Target: Transcriptional repressor PaaX-like central Cas2-like domain-containing protein, from Parcubacteria group.

Target sequence: MRKRIIYEPTLSDAALLILGGVSKIFIESFWPHPYYHTFCEHANKRSFRNAIDRLRSRDLIVGERQKGGRVAFSLTKRGQKLADRIFLKLKLAKAKKWDGKWRLLIFDIPERIRARRDFFRKELQDFGFYQLQKSVWAYPYPLPKDFFDLWSDFNLDNHLVAIESAKITEDENLRNFFSL

Starting binder: QNEVADLFFEFAQALKNGNYEEALKILKAIAEQVGNEDLKELFKVAIDYLEKKIDDDDDDDDSDFDFDR

Co-folded model of the target and the binder:
């Protein structure tokens, strides 16, 4: 079993976190010349602008042109939801002392979200869960209320059972995965 | 064990709480630990915004610079 990969934000994740906290950022309208892009050793400026362009094309941020050619960027509703998930992933990634108990999520995948099965599996992996069985996911640390609020926003709270257990039989792979 | 992730969490939490001076201090600490040039560009924009926010009553919230660009 491979060890848990701790979530780390990308450049786009960091931009969404900042916009979620400060409501707007302003980007200077100083456009790089097209020649500049061809020979560019300024990857940080191009990468930043590309990240902003990707966020905009995904309808995660919206830009409003300001006086003097600046553009004010802010989150869309979809962008705010993603920023909240990123914040929650960071919250769960924070180092903690284990209390010796396991948190199990058992969910019944409704037919209406079956096409999104890979998405939910990926999200639980990003949150740092171990897939114990097909529908059973394990985590060693307490889960905050805003984690459960996420699943209520997806109308999954009637399809999710959360269990706290002091013992899981044959948990060696589980302990190794979390370094416990 | 994951010091960068811890700093990002504390930064995001300070922003959510409106503790912009604390957020700025943490962001500068992240910038020192992260060698990623793309993140440094983002940090420049965020630092400028936070410094303005800390002085916010002074800047007359019309959200513009008077640049002729």

Structures and outcomes here are all computed: they reflect predicted interface quality, and no experiment stands behind them.

## Trial 1: F9->R, L39->K, L42->I, Y49->N

The first candidate changes four binder positions: F9 on helix 1, and L39, L42 and Y49 on helix 3. The parent is the starting binder, which has no pose the model trusts, so there are no old contacts to quote.

Scoring of the four mutations against the target places the candidate below the parent in predicted binding. The parent stays.

The candidate has no reliable pose either, so contacts cannot explain the drop. One inference is that two new positive charges and a polar N, replacing F, L and Y, leave less nonpolar surface for binding.

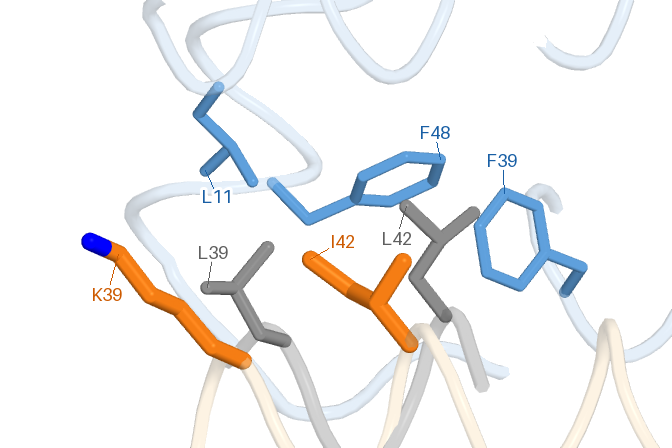
L42->I and L39->K, with the old binder laid onto the new pose: old side chains gray, new ones orange, and target residues L11, F39 and F48 blue. Dashes in these pictures mark polar contacts in a single prediction; some don't hold up in repeat predictions, and the text doesn't count them.

## Trial 2: Q1->M, A5->N

Q1 lies in the loop at the start of the binder, and A5 is near the beginning of helix 1. The parent is still the starting binder, so neither residue has a trustworthy contact.

What this pair does to predicted binding, relative to the parent, is essentially nothing. The parent stays.

The new M1 and N5 have no dependable placement. The contacts offer no reason for the result.

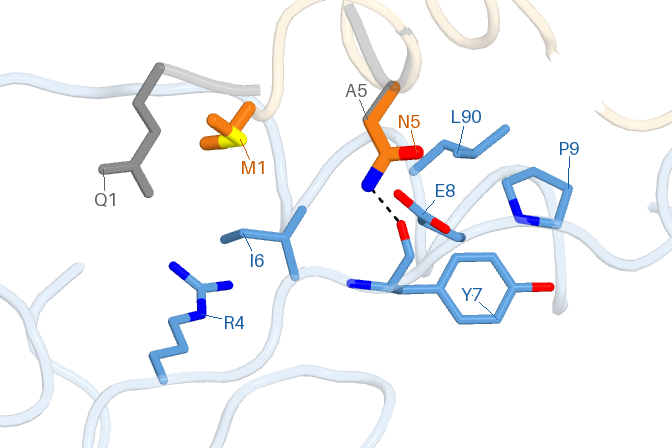
A5->N and Q1->M, with target residues R4, I6, Y7, E8, P9 and L90.

## Trial 3: K16->R, D48->N

K16 is on helix 1 and D48 on helix 3. Again the parent gives no contacts for either.

Per the model, this pair probably boosts affinity for the target, and by a large margin. The candidate becomes the parent.

A confident pose now appears. The binder's R16 forms a salt bridge with the target's D84, its side chain hydrogen-bonds to the backbone of A83, and it rests against F87. N48 has no lasting contact. R16 is therefore the likelier contributor, since its positive charge suits D84, but the two mutations were not tested apart.

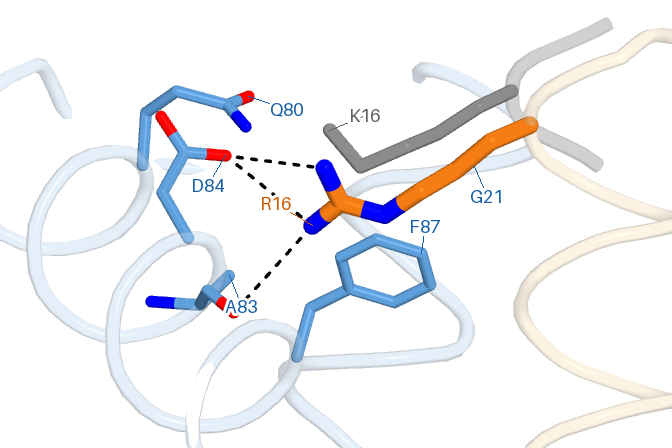
K16->R, with target residues G21, Q80, A83, D84 and F87.

## Trial 4: F8->I, F9->Y, E41->F, L50->M

With a pose in hand, old contacts can be read. On helix 1, binder F8 sits against target P9, A14 and L90, while F9 covers F87, L90, K91 and K94. On helix 3, E41 lies against N44, and L50 only grazes V22.

Scoring of the four mutations places the candidate below the parent in predicted binding. The parent stays.

I8 keeps only L90, while Y9 keeps all of F9's contacts. F41 reaches F48, M50 settles on V22, and F43 gains I18. Elsewhere, R16 loses its hydrogen bond to A83 and V45 loses F48. The smaller I8 covers less of the target, which may contribute, though four changes came together.

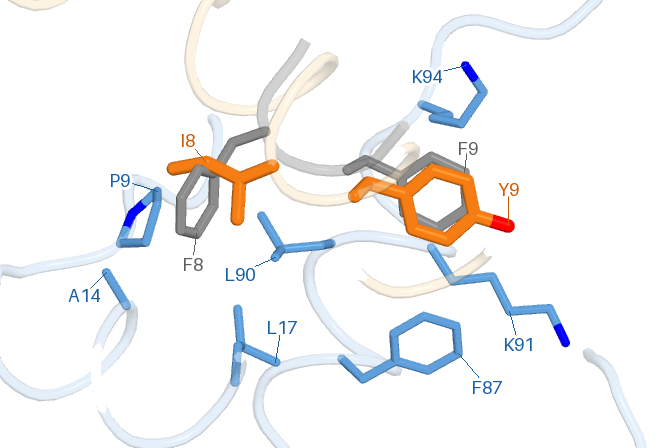
F9->Y and F8->I, with target residues P9, A14, L17, F87, L90, K91 and K94.

## Trial 5: F9->W, R16->K

Both positions are on helix 1. F9 covers F87, L90, K91 and K94 of the target; R16 holds D84, the A83 backbone and F87.

What this pair does to predicted binding, relative to the parent, is reduce it severely. The parent stays.

The confident pose is gone, and the contacts of both residues with it. K16 keeps the positive charge, so charge alone does not appear to be enough here. W9 is also bulkier than F9, and the trial cannot say which change matters more.

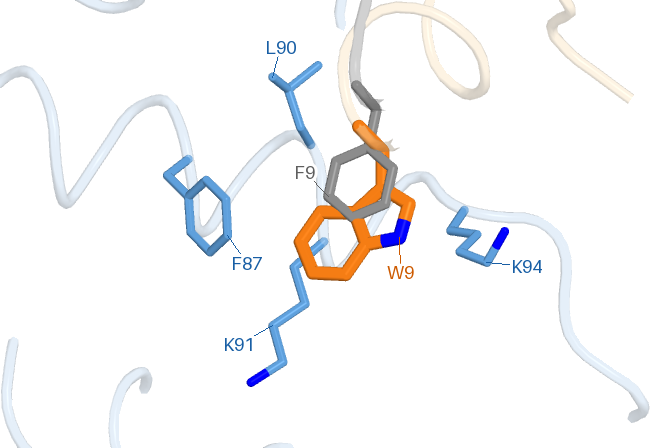
F9->W, with target residues F87, L90, K91 and K94.

## Trial 6: F8->L, Q13->N, R16->P, L42->W

Three mutations fall on helix 1. F8 touches P9, A14 and L90; Q13 touches F87; R16 holds D84, A83 and F87. The fourth is on helix 3, where L42 nestles among target L11, A14, A15, I18 and F48.

Per the model, this set probably lowers affinity for the target, and by a lot. The parent stays.

No trustworthy pose remains. Proline disrupts helices and has no charge to offer D84, so R16->P is a reasonable suspect, but the other three changes may share the blame.

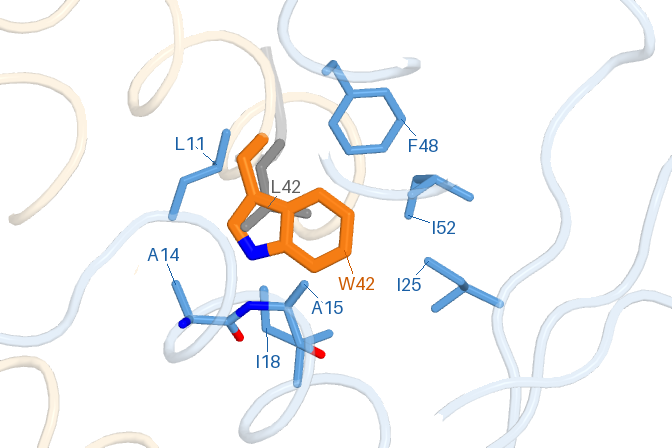
L42->W, with the candidate laid onto the earlier pose; target residues L11, A14, A15, I18, I25, F48 and I52 are drawn.

## Trial 7: F8->Y, A46->Y

F8, on helix 1, meets target P9, A14 and L90. A46, on helix 3, meets I18.

Scoring of this pair places the candidate below the parent in predicted binding. The parent stays.

The pose moves. Y8 keeps P9 and L90 but loses A14, while Y46 keeps I18 and adds I25. Q13 loses F87, R16 its hydrogen bond to A83, and Y49 its contact with V22. The added bulk at position 46 may push the helix out of place, though Y8 changed too.

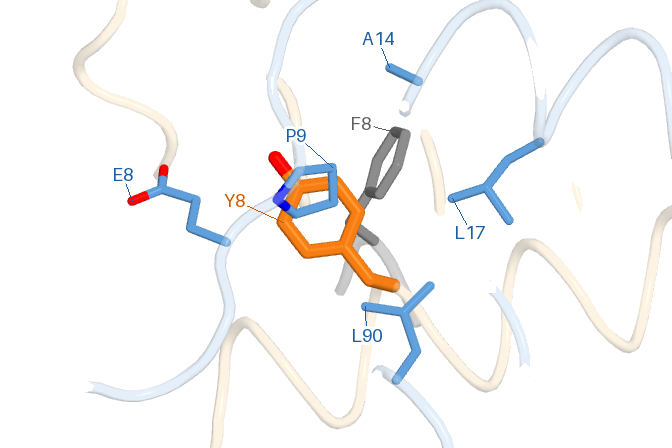
F8->Y, with target residues E8, P9, A14, L17 and L90.

## Trial 8: F9->Y, E41->I

F9, on helix 1, covers target F87, L90, K91 and K94. E41, on helix 3, touches N44.

What this pair does to predicted binding, relative to the parent, is improve it clearly. The candidate becomes the parent.

Y9 keeps the same four neighbors. I41 trades N44 for H42, K45 and F48, while V45 loses F48. A nonpolar side chain probably suits F48 better than a charged one, but Y9 could also contribute.

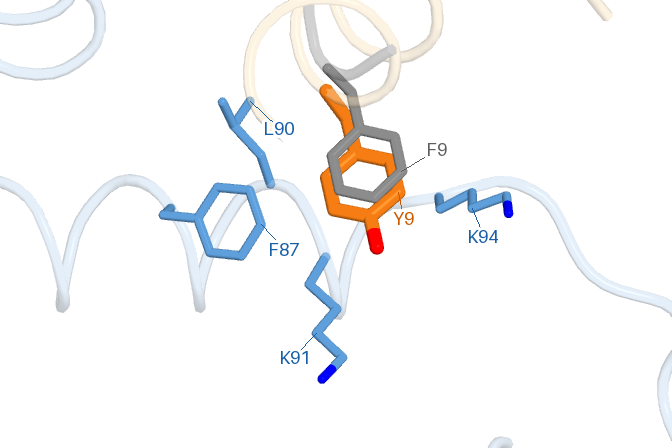
F9->Y, with target residues F87, L90, K91 and K94.

## Trial 9: Q1->S

Q1, in the binder's opening loop, has no lasting contact with the target.

Per the model, this mutation probably does not alter affinity for the target. The parent stays.

S1 makes a hydrogen bond to target E8 through its own backbone, and neighboring N2 now meets I6. Because the bond does not use the serine side chain, it likely says little about which residue belongs here.

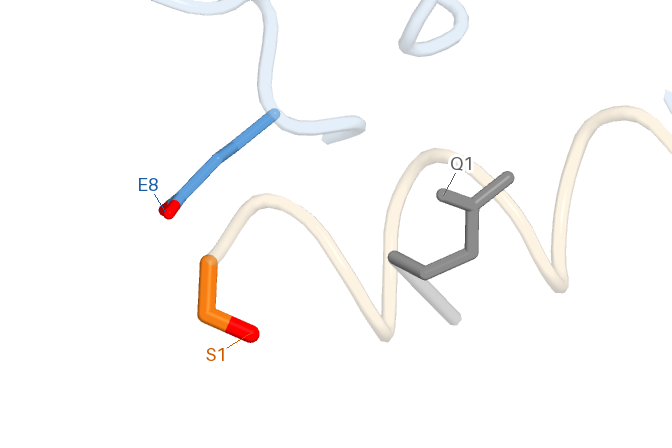
Q1->S, with the old binder laid onto the new pose and target residue E8 drawn.

## Trial 10: F8->R, F43->Y

In the current parent, F8 on helix 1 touches target P9, A14, L17 and L90. F43 on helix 3 touches A14 and I18.

Scoring of this pair places the candidate far below the parent in predicted binding. The parent stays.

The confident pose disappears. A charged R8 is a poor match for the largely nonpolar group F8 was touching, a likely reason, although F43->Y is not separated from it.

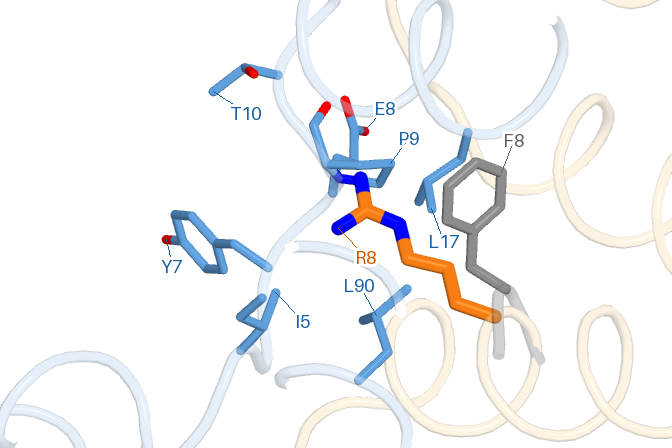
F8->R, with the candidate laid onto the earlier pose; target residues I5, Y7, E8, P9, T10, L17 and L90 are drawn.

## Trial 11: Q13->D

Q13, on helix 1, rests against target F87.

What this mutation does to predicted binding, relative to the parent, is essentially nothing. The parent stays.

D13 rests against F87 just as Q13 did. The unchanged contact fits the unchanged result.

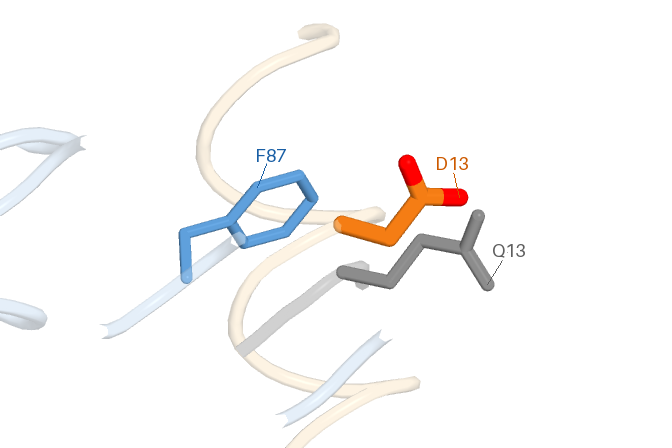
Q13->D, with target residue F87.

## Trial 12: V45->I

V45, on helix 3, lies against target F30 and F39.

Per the model, this mutation probably boosts affinity for the target, by a clear step. The candidate becomes the parent.

I45 exchanges those neighbors for I25, I27 and F48. As the only change, it earns the predicted gain, and the likely reason is its slightly larger nonpolar side chain against nonpolar residues.

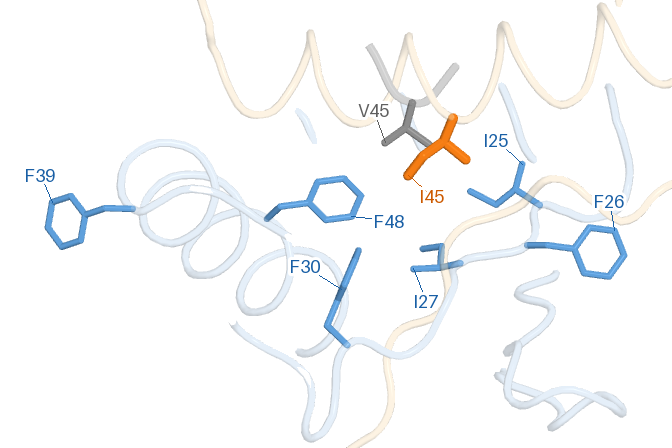
V45->I, with target residues I25, F26, I27, F30, F39 and F48.

## Trial 13: D6->F, F8->I

Both positions are on helix 1. D6 only brushes target A93 and K94, while F8 covers P9, A14 and L17.

Scoring of this pair places the candidate far below the parent in predicted binding. The parent stays.

The pose shifts. F6 settles on K94, but I8 keeps only P9. D38 loses F48, F43 loses A14, and Y49 loses its hydrogen bond to the V22 backbone. The smaller I8 probably fills this site less well, though this pair alone cannot clear F6.

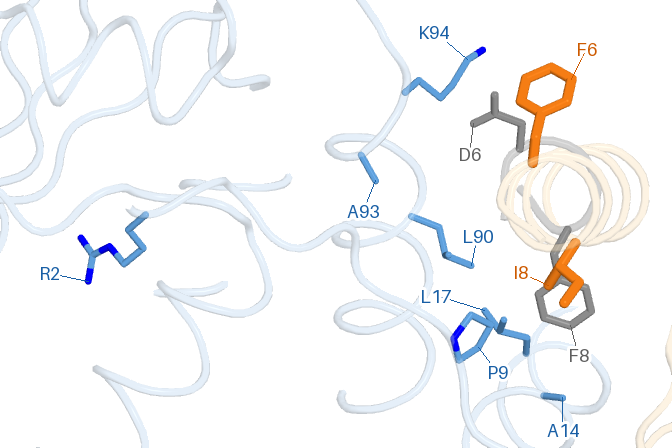
F8->I and D6->F, with target residues R2, P9, A14, L17, L90, A93 and K94.

## Trial 14: Q1->S, D6->F, E10->D, L39->M

Q1 has no lasting contact, and D6 brushes target A93 and K94. E10, on helix 1, forms a salt bridge with K94. L39, on helix 3, touches E8 and L11.

What this set does to predicted binding, relative to the parent, is improve it clearly. The candidate becomes the parent.

F6 settles on K94, D10 keeps the salt bridge, M39 keeps L11 but not E8, and S1 grazes E8. Some contacts vanish: F8 with L17, F43 with A14, and Y49 with the V22 backbone. The extra nonpolar surface of F6 may help, but no single mutation can claim the gain. F6 is at least tolerated when F8 stays.

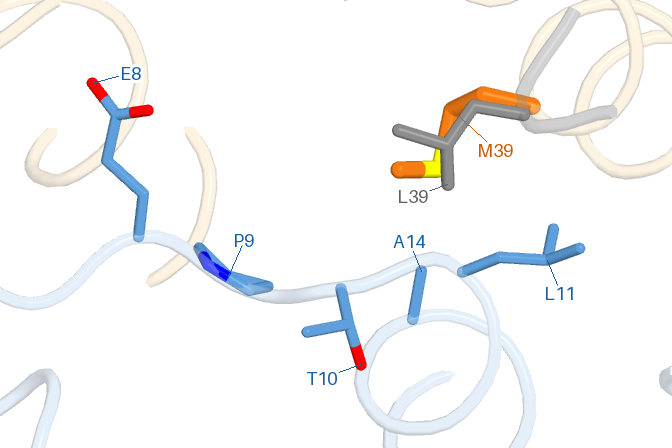
L39->M, with target residues E8, P9, T10, L11 and A14.

## Trial 15: S1->R, Y20->W, M39->Y, L42->F

S1 grazes target E8, and Y20, on helix 2, grazes G21 and V22. On helix 3, M39 touches L11, and L42 touches L11, A14, A15 and I18.

Per the model, this set probably lowers affinity for the target, and by a lot. The parent stays.

Y39 actually gains contacts: T10, L11, and hydrogen bonds to the backbones of P9 and L11. F42 gains F48 but loses A14, and K44 gains F39. Meanwhile D38 loses L11 and F48, and A46 loses I18. These mixed changes do not explain so large a drop; crowding by the bigger side chains is only a possibility.

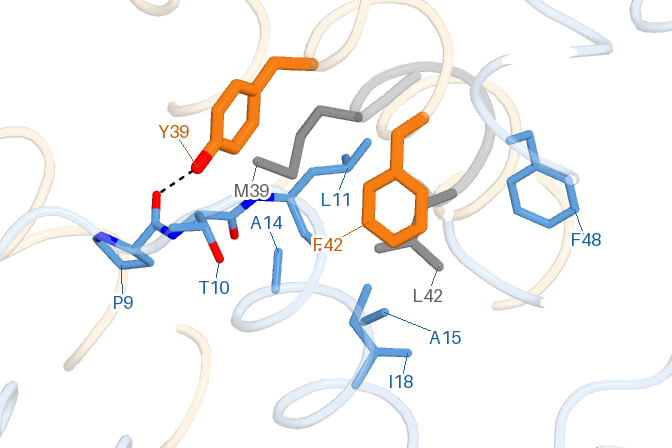
L42->F and M39->Y, with target residues P9, T10, L11, A14, A15, I18 and F48.

## What this target wants from a binder

The best design overall is the candidate from trial 14, predicted to be far better than the starting binder.

Final binder: SNEVAFLFYDFAQALRNGNYEEALKILKAIAEQVGNEDMKILFKIAINYLEKKIDDDDDDDDSDFDFDR

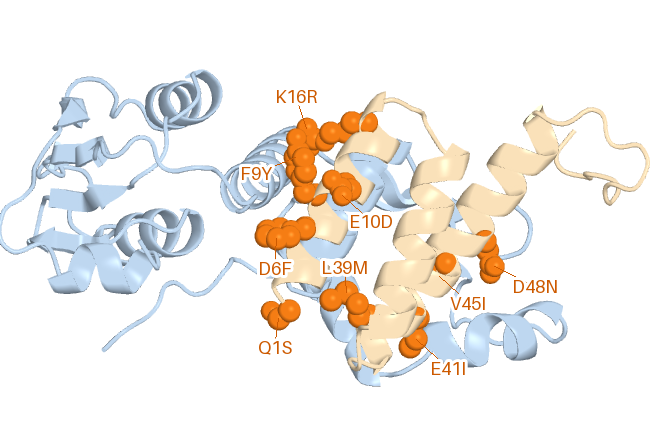
The whole final complex, with the target pale blue, the binder pale orange, and side chains that differ from the start shown as orange spheres.

The predictions favor a binder with two working helices. On helix 1, keep F8 against target P9, A14 and L90: I, L, Y and R there all appear in losing candidates, though always with other changes. Position 9 wants an aromatic ring over F87, L90, K91 and K94; F and Y both serve, while W and R appear only in losing sets. R16 pairs with D84, and neither K nor P appears to replace it. An acid at position 10, E or D, can pair with K94, and F6 can add cover there if F8 is kept.

On helix 3, L42 belongs among L11, A14, A15 and I18; I, W and F all come with losses, none tested alone. I45 is the best-supported choice, because it was tested by itself. I41 looks promising near F48, and M39 is acceptable against L11. Positions 1 and 13 seem forgiving, at least for Q1->S and Q13->D.

Avoid putting charge into the nonpolar patch, proline in the helix at position 16, and added bulk where a side chain already fits. Extra contacts alone do not guarantee a better prediction.